The target is an RNA-binding protein from Sphingobacterium: MEVDVIEAFWNKFQDQNSEHTQVEIPPSYYFCDNQKDADECAELVQKGIKQATTHSLSGLQINEEKLPAIGDLAIVTGWDGTPKAIIKTIKVEIVQFKDITPEYAFIEGEGDKSLGYWQEVHWAYYTRELSELNLKPTIDMELVCEYFETIWPKI

The starting binder is a nanobody: EVQVVESGGGLVQPGGSLRLSCAASGFASTISILSIGWYRQAPGNQHERVAIILYTGATQYPDSVKGRFTISRDNAKNTGYLQMNSLKSEDTAVYYCATPLIDPRLTEEYYWGQGTQVTVSS

Modelled complex:
Amino acid sequence: MEVDVIEAFWNKFQDQNSEHTQVEIPPSYYFCDNQKDADECAELVQKGIKQATTHSLSGLQINEEKLPAIGDLAIVTGWDGTPKAIIKTIKVEIVQFKDITPEYAFIEGEGDKSLGYWQEVHWAYYTRELSELNLKPTIDMELVCEYFETIWPKI
Amino acid sequence: EVQVVESGGGLVQPGGSLRLSCAASGFASTISILSIGWYRQAPGNQHERVAIILYTGATQYPDSVKGRFTISRDNAKNTGYLQMNSLKSEDTAVYYCATPLIDPRLTEEYYWGQGTQVTVSS
């Protein structure tokens, strides 16, 4: 018998949250594209500080990923796949890079939570993501802003 | 209701050409942010994406068809096209187009047509 740490984490959540006992195990993933950022983002999610993630529409389309939908559940992991938190999508917006606001940057909750920090790290991330696909980022590019709440663990 | 209809398949000799069409209708969302992908499946094989055109107009092709296939779109007609040139017997498959959901209020992720058969045989 093999132990699946994701399944064990989900089962523990279900044991303590009876309203979810009939819900199939959701997808699991880490944020970002490197260990340091993935682990830091997972910690911010656990603490309820990070409350959004922002996808490029081009990235979703080329990788054939579905758009997030309100009510979607996900298991956030660290870089090594260790489950850290369960999140629930509460709002989704499509906006252009240039139209991201300081309020949204604060909600996403990374770094010093400023718009400047947000713009710097996301531009760098989309540059890496899109260059692997022979695409380039632009200030007019469409972004998918996924707002979520951490439902597990509780404080 | 969202619908996708493929057409333009048929029987052709090696070296020949076909042009496939993908007509999409029923979207409530802004069509300009859609992507269109062409996929094929031969019996016993998994789906292979042979072309994609993003909302930006950017395109990608796998090495197996690069230089022979060209995807394009006409947003005014909600139609995508796949021009297939220099066809080979290994291109024989059912070809499908798909347009992924872009509107977060919709529940389906991709809309697939019924497919159109392409047969390359001497």
């Amino acid at each position: 018998m093999e132990v699946d740490v994701i399944e064990a984490f989900w089962n523990k959540f279900q044991d303590q949250n009876s309203e979810h006992t009939q819900v199939e195990i959701p997808p699991s993933y880490y944020f970002c594209d490197n260990q340091k950022d993935a682990d830091e983002c997972a910690e911010l999610v656990q603490k309820g500080i990070k409350q959004a993630t922002t996808h490029s529409l081009s990235g979703l389309q080329i990788n054939e990923e579905k758009l997030p939908a309100i009510g979607d559940l996900a298991i956030v992991t660290g870089w090594d796949g260790t489950p850290k938190a369960i999140i629930k999508t509460i709002k989704v917006e499509i906006v252009q890079f240039k139209d991201i606001t300081p309020e949204y940057a604060f909600i996403e909750g990374e770094g010093d939570k400023s718009l400047g920090y947000w713009q710097e790290v996301h531009w760098a991330y989309y540059t890496r993501e899109l260059s692997e696909l022979n695409l380039k980022p632009t200030i007019d590019m469409e972004l998918v802003c996924e707002y979520f709440e951490t439902i597990w663990p509780k404080i | 209701e969202v619908q996708v209809v493929e057409s333009g398949g048929g029987l052709v000799q090696p070296g020949g050409s076909l042009r496939l069409s993908c007509a999409a209708s029923g979207f409530a969302s802004t069509i300009s942010i859609l992507s269109i992908g062409w996929y094929r499946q031969a019996p016993g094989n998994q789906h292979e994406r042979v072309a994609i055109i993003l909302y930006t107009g950017a395109t990608q092709y796998p090495d197996s068809v690069k230089g022979r296939f060209t995807i394009s779109r006409d947003n005014a007609k909600n139609t995508g096209y796949l021009q297939m040139n220099s066809l080979k017997s290994e291109d024989t498959a059912v070809y499908y187009c798909a347009t992924p959901l872009i509107d977060p209020r919709l529940t389906e992720e991709y809309y697939w047509g019924q497919g159109t058969q392409v047969t390359v045989s001497s």

The site centres on the target's helical residues Leu57, Ser58, Gln61 and Ile62, flanked by Glu64, Lys66 and Leu67 in a loop and Glu142 on a strand. The binder meets it with all three CDR loops and two framework residues, Tyr39 and Arg49. Numbering is sequential along each chain, not by an antibody scheme.

Every structure and outcome here comes from computation, not from experiment. Each candidate makes one swap in the incumbent, the best binder so far.

Q: Good or bad for binding: Thr56→Asp in CDR2?

A: Very bad, by prediction. Thr56 only grazes the target's Ser58, yet with Asp the binder has no reliable pose. An added negative charge may be unwelcome at a site that includes the target's Glu64 and Glu142. Thr stays.

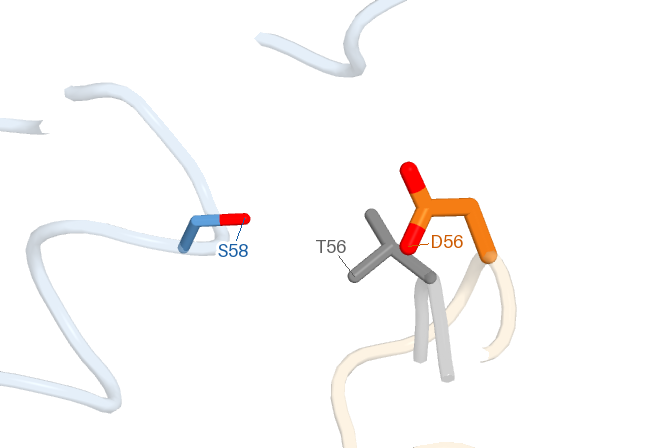
Thr56→Asp beside target Ser58, with the old side chain gray, the new one orange and the target blue. Each close-up shows one of several predicted models, with close polar atoms joined by dashes; the discussion ignores those that don't recur across predictions.

Q: If Tyr55→Lys in CDR2 were the only difference from the incumbent, would binding remain the same?

A: No, it is predicted to fall sharply. Tyr55 lies against the target's Leu57, Ser58 and Glu142, hydrogen-bonds to the backbone of Glu142, and uses its own backbone to bond to Gln61. Lys yields no convincing complex, probably because a thin, charged chain cannot replace a broad ring. Tyr stays.

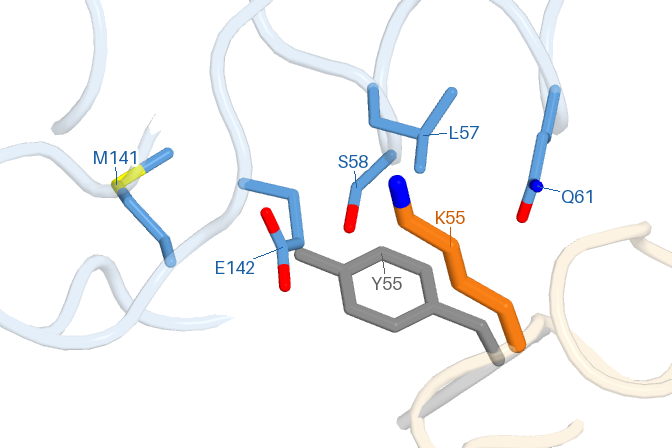
Tyr55→Lys overlaid on the incumbent's pose, with target Leu57, Ser58, Gln61 and Glu142.

Q: Does Ser35→Asn in CDR1 favour binding or disfavour it?

A: It strongly disfavours it in the model. Ser35 sits against the target's Gln61, and with Asn the binder cannot be placed with confidence. The amide may need more room than this spot offers, and the swap is dropped.

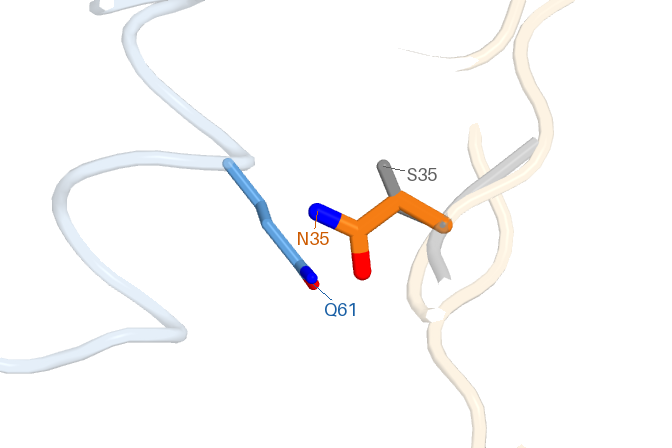
Ser35→Asn overlaid on the incumbent's pose, with target Gln61.

Q: Good or bad for binding: Ser35→Arg?

A: Predicted to be very bad. A long, positive side chain replaces the small one touching the target's Gln61, and no dependable pose emerges. Asn and Arg differ in charge but both outsize Ser, which suggests crowding. The incumbent stands.

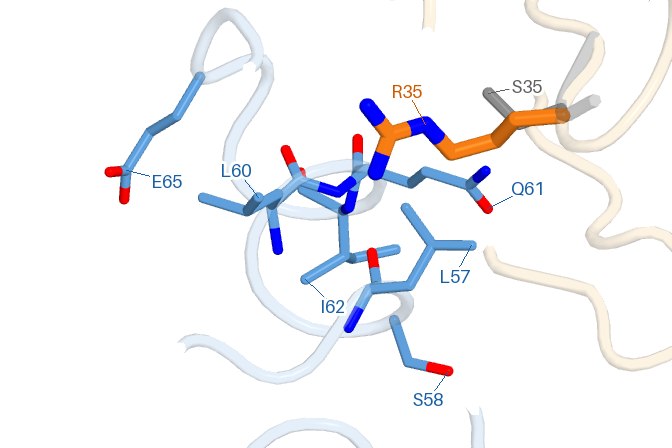
Ser35→Arg overlaid on the incumbent's pose, with target Leu57, Ser58, Gln61 and Ile62.

Q: With Tyr55→Leu as the only change, would binding remain the same?

A: No, a large decrease is expected. Leu is hydrophobic, but it lacks both the flat ring that covers the target's Leu57 and Ser58 and a hydroxyl to offer the backbone of Glu142. The pose becomes uncertain, so hydrophobicity alone seems insufficient. Tyr is kept.

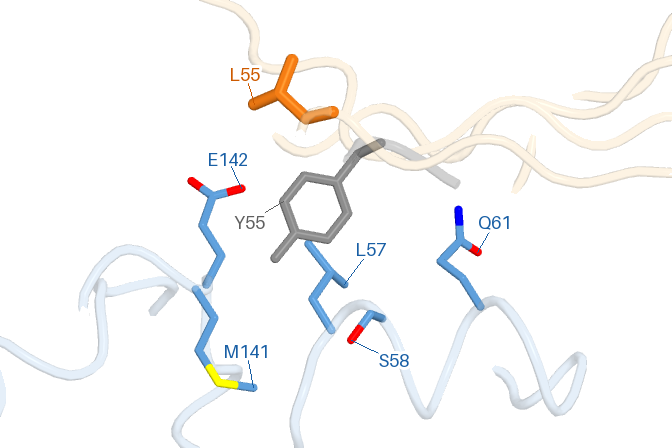
Tyr55→Leu with target Leu57, Ser58, Gln61 and Glu142.

Q: Does Tyr110→Lys in CDR3 favour binding or disfavour it?

A: It favours it, by prediction, and this candidate becomes the incumbent. Tyr110 rests against the target's Glu64, whereas Lys holds no lasting contact in this model, so the contacts do not explain the gain. Longer-range attraction to the acidic Glu64 is one possibility.

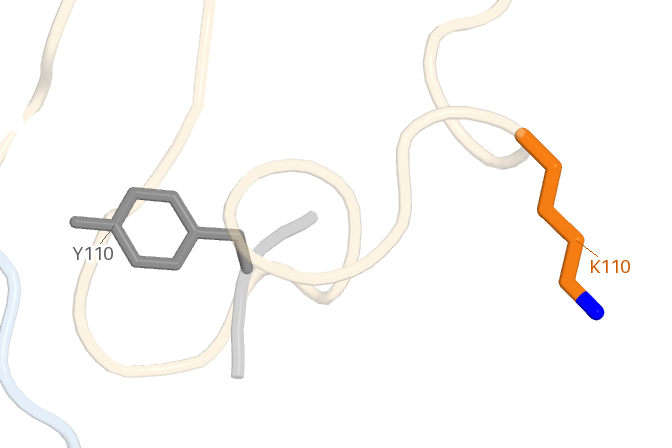
Tyr110→Lys, with the old binder overlaid on the new pose and no target residue near enough to draw.

Q: Good or bad for binding: Ser35→Asp?

A: Very bad, as computed. With Asp replacing the Ser beside the target's Gln61, no trustworthy pose is found. Neutral, positive and negative replacements have now all fared poorly, making size the likeliest common cause. Ser stays.

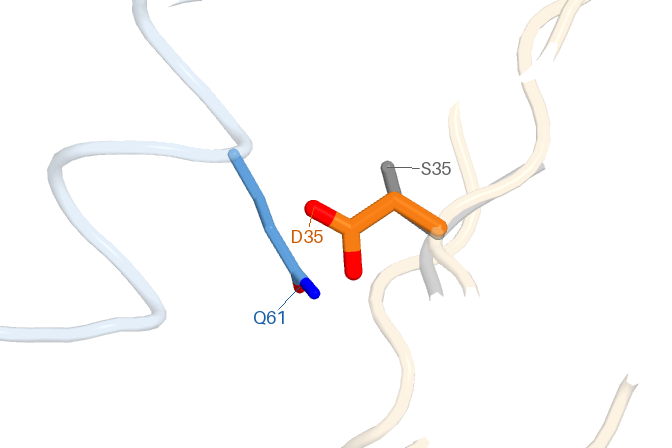
Ser35→Asp overlaid on the incumbent's pose, with target Gln61.

Q: If only Leu54→Tyr in CDR2 separated a candidate from the incumbent, would binding remain the same?

A: No, predicted binding drops steeply. Leu54 nestles against Ser58, Gln61 and Ile62 on the target's helix, while the Tyr candidate has no clear placement. A long, rigid ring may not fit where the compact Leu does. The swap is discarded.

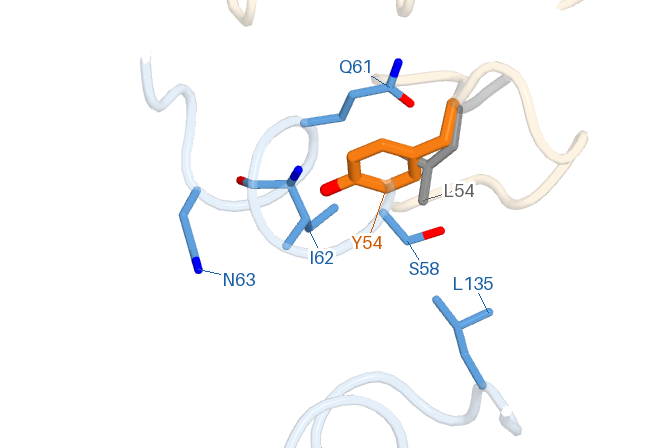
Leu54→Tyr overlaid on the incumbent's pose, with target Ser58, Gln61, Ile62 and Asn63.

Q: Does Thr56→Asn favour binding or disfavour it?

A: It is predicted to favour it, and Asn56 joins Lys110 in the incumbent. Both Thr and Asn merely brush the target's Ser58, so no new contact accounts for the gain. Asn is nearly the shape of Asp, however, which points to charge as the trouble with Asp56.

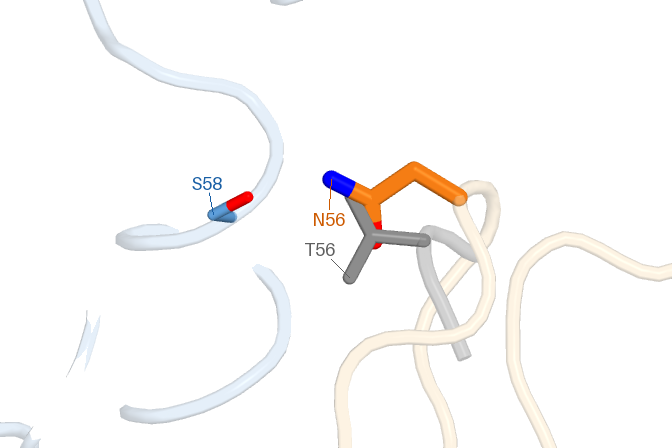
Thr56→Asn beside target Ser58.

Q: Good or bad for binding: Leu54→Tyr, now with Asn56 nearby?

A: Very bad again in the model. Giving up Leu's fit against the target's Ser58, Gln61 and Ile62 once more leaves no reliable pose. The new neighbour apparently makes no room for the ring, and Leu stays.

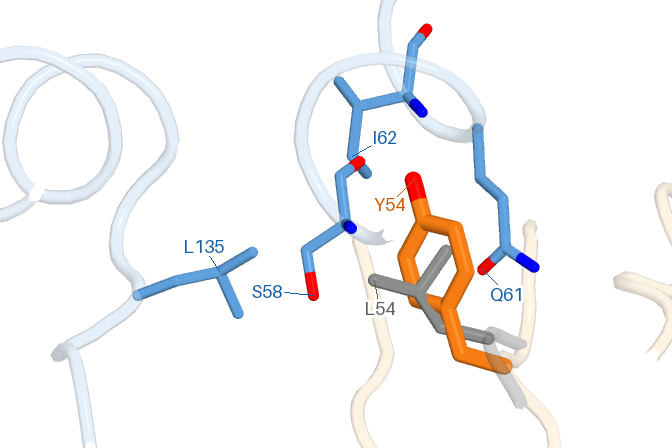
Leu54→Tyr overlaid on the incumbent's pose, with target Ser58, Gln61, Ile62 and Leu135.

Q: If Thr59→Asn in CDR2 were the only difference, would binding remain the same?

A: No, it is expected to decrease. Neither residue keeps a contact with the target, but the binder shifts its pose. The branched Thr may help hold CDR2 in shape, though the contacts cannot show this. Thr is retained.

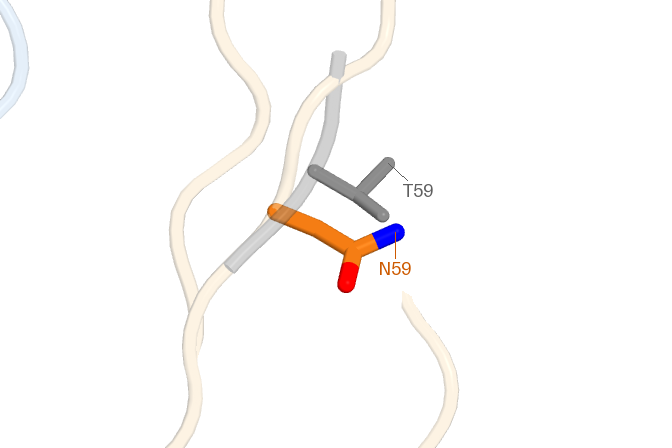
Thr59→Asn, with no target residue near enough to draw.

Q: Does Ile52→Leu in CDR2 favour binding or disfavour it?

A: It strongly disfavours it, by prediction. In the incumbent, Ile52 only skims the target's Gln61 and Ile62, yet its isomer gives no credible complex. Such light contacts do not explain the loss; perhaps Ile's branching supports the binder's own surface. Ile stays.

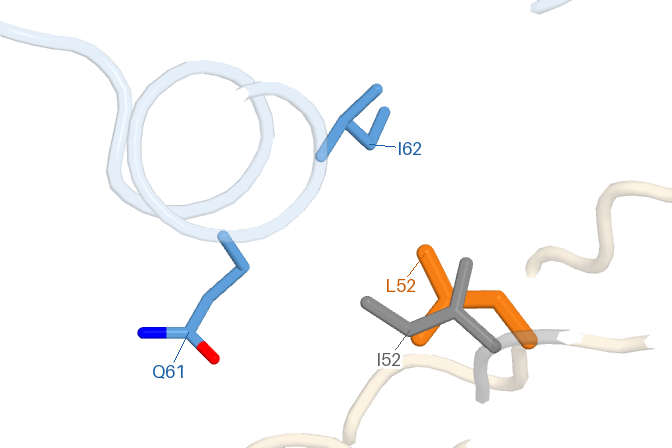
Ile52→Leu with target Gln61 and Ile62.

Q: Good or bad for binding: Glu108→Ser in CDR3?

A: Bad, as modelled. Glu108 lies along the target's Lys66, hydrogen-bonds to it through its own backbone, and also bonds to the backbone of Leu67. Ser keeps the Leu67 bond and leans on that residue, but loses Lys66. The longer, acidic Glu seems the better neighbour for a lysine, and it remains.

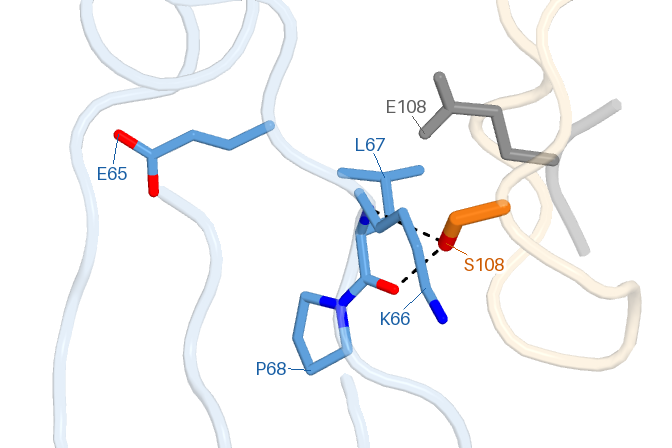
Glu108→Ser with target Glu65, Lys66, Leu67 and Pro68.

Q: With Lys110→His as the sole change, would binding remain the same?

A: No, it is predicted to weaken. In the current incumbent's model, Lys110 does form a salt bridge with the target's Glu64, while His makes no persistent contact. Lys has now outdone both Tyr and the mostly neutral His, suggesting that positive charge matters here. Lys stays.

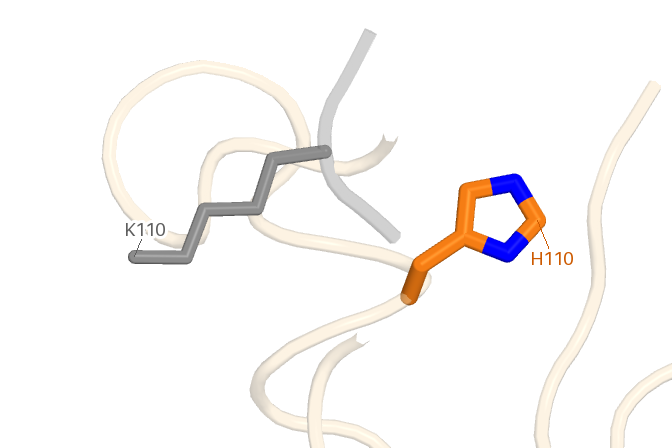
Lys110→His, with the old binder overlaid on the new pose and no target residue near enough to draw.

Q: Does Ser32→Arg in CDR1 favour binding or disfavour it?

A: It favours it in the model, and the swap is carried forward. Ser32 has no steady partner, whereas Arg reaches the target's Glu142 to form a salt bridge, the likely source of the gain. Contacts with the target's Gln61 also rearrange: the binder's Leu34 now touches it and Ser35 hydrogen-bonds to it, while Leu54 and Tyr55 let go of it.

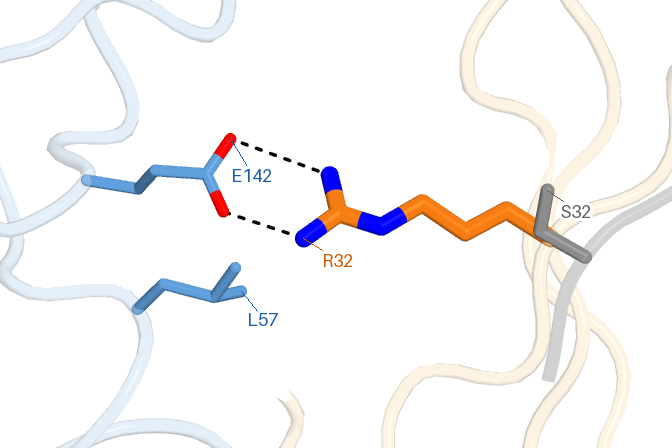
Ser32→Arg with target Leu57 and Glu142.

The best design overall combines Ser32→Arg, Thr56→Asn and Tyr110→Lys. Its interface is confidently modelled, and it is predicted to bind far better than the start.

Its sequence is: EVQVVESGGGLVQPGGSLRLSCAASGFASTIRILSIGWYRQAPGNQHERVAIILYNGATQYPDSVKGRFTISRDNAKNTGYLQMNSLKSEDTAVYYCATPLIDPRLTEEKYWGQGTQVTVSS

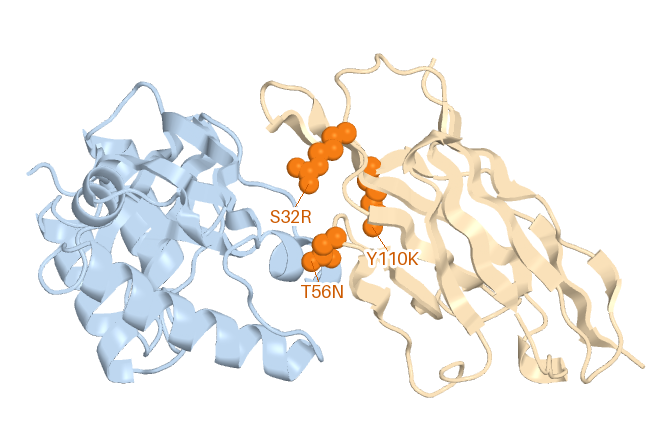
The final complex, with the target pale blue, the binder pale orange and the side chains that differ from the start as orange spheres.

What does this target want from a binder? At its helix, the predictions favour a close fit: a small Ser35 bonding to target Gln61, Leu34 and Leu54 covering target Leu57, Ser58 and Ile62, and an aromatic Tyr55 spanning target Leu57 and Glu142.

Around the helix, they favour complementary charges and hydrogen bonds. The binder's Arg32 pairs with target Glu142, its Tyr39 and Arg49 hold target Glu64, and its Glu108 follows the target loop at Lys66 and Leu67. The binder's Leu106 adds packing against the target strand from Val92 to Ile94. Lys at binder position 110 and neutral Asn at 56 are also preferred, although neither is a steady contact in the final model.

In the binder, the predictions argue against enlarging Ser35, putting Tyr at 54, removing the ring at 55, placing an acid at 56 or shortening Glu108. They also favour keeping Ile52 and Thr59, where even modest swaps cost predicted binding despite little or no contact with the target.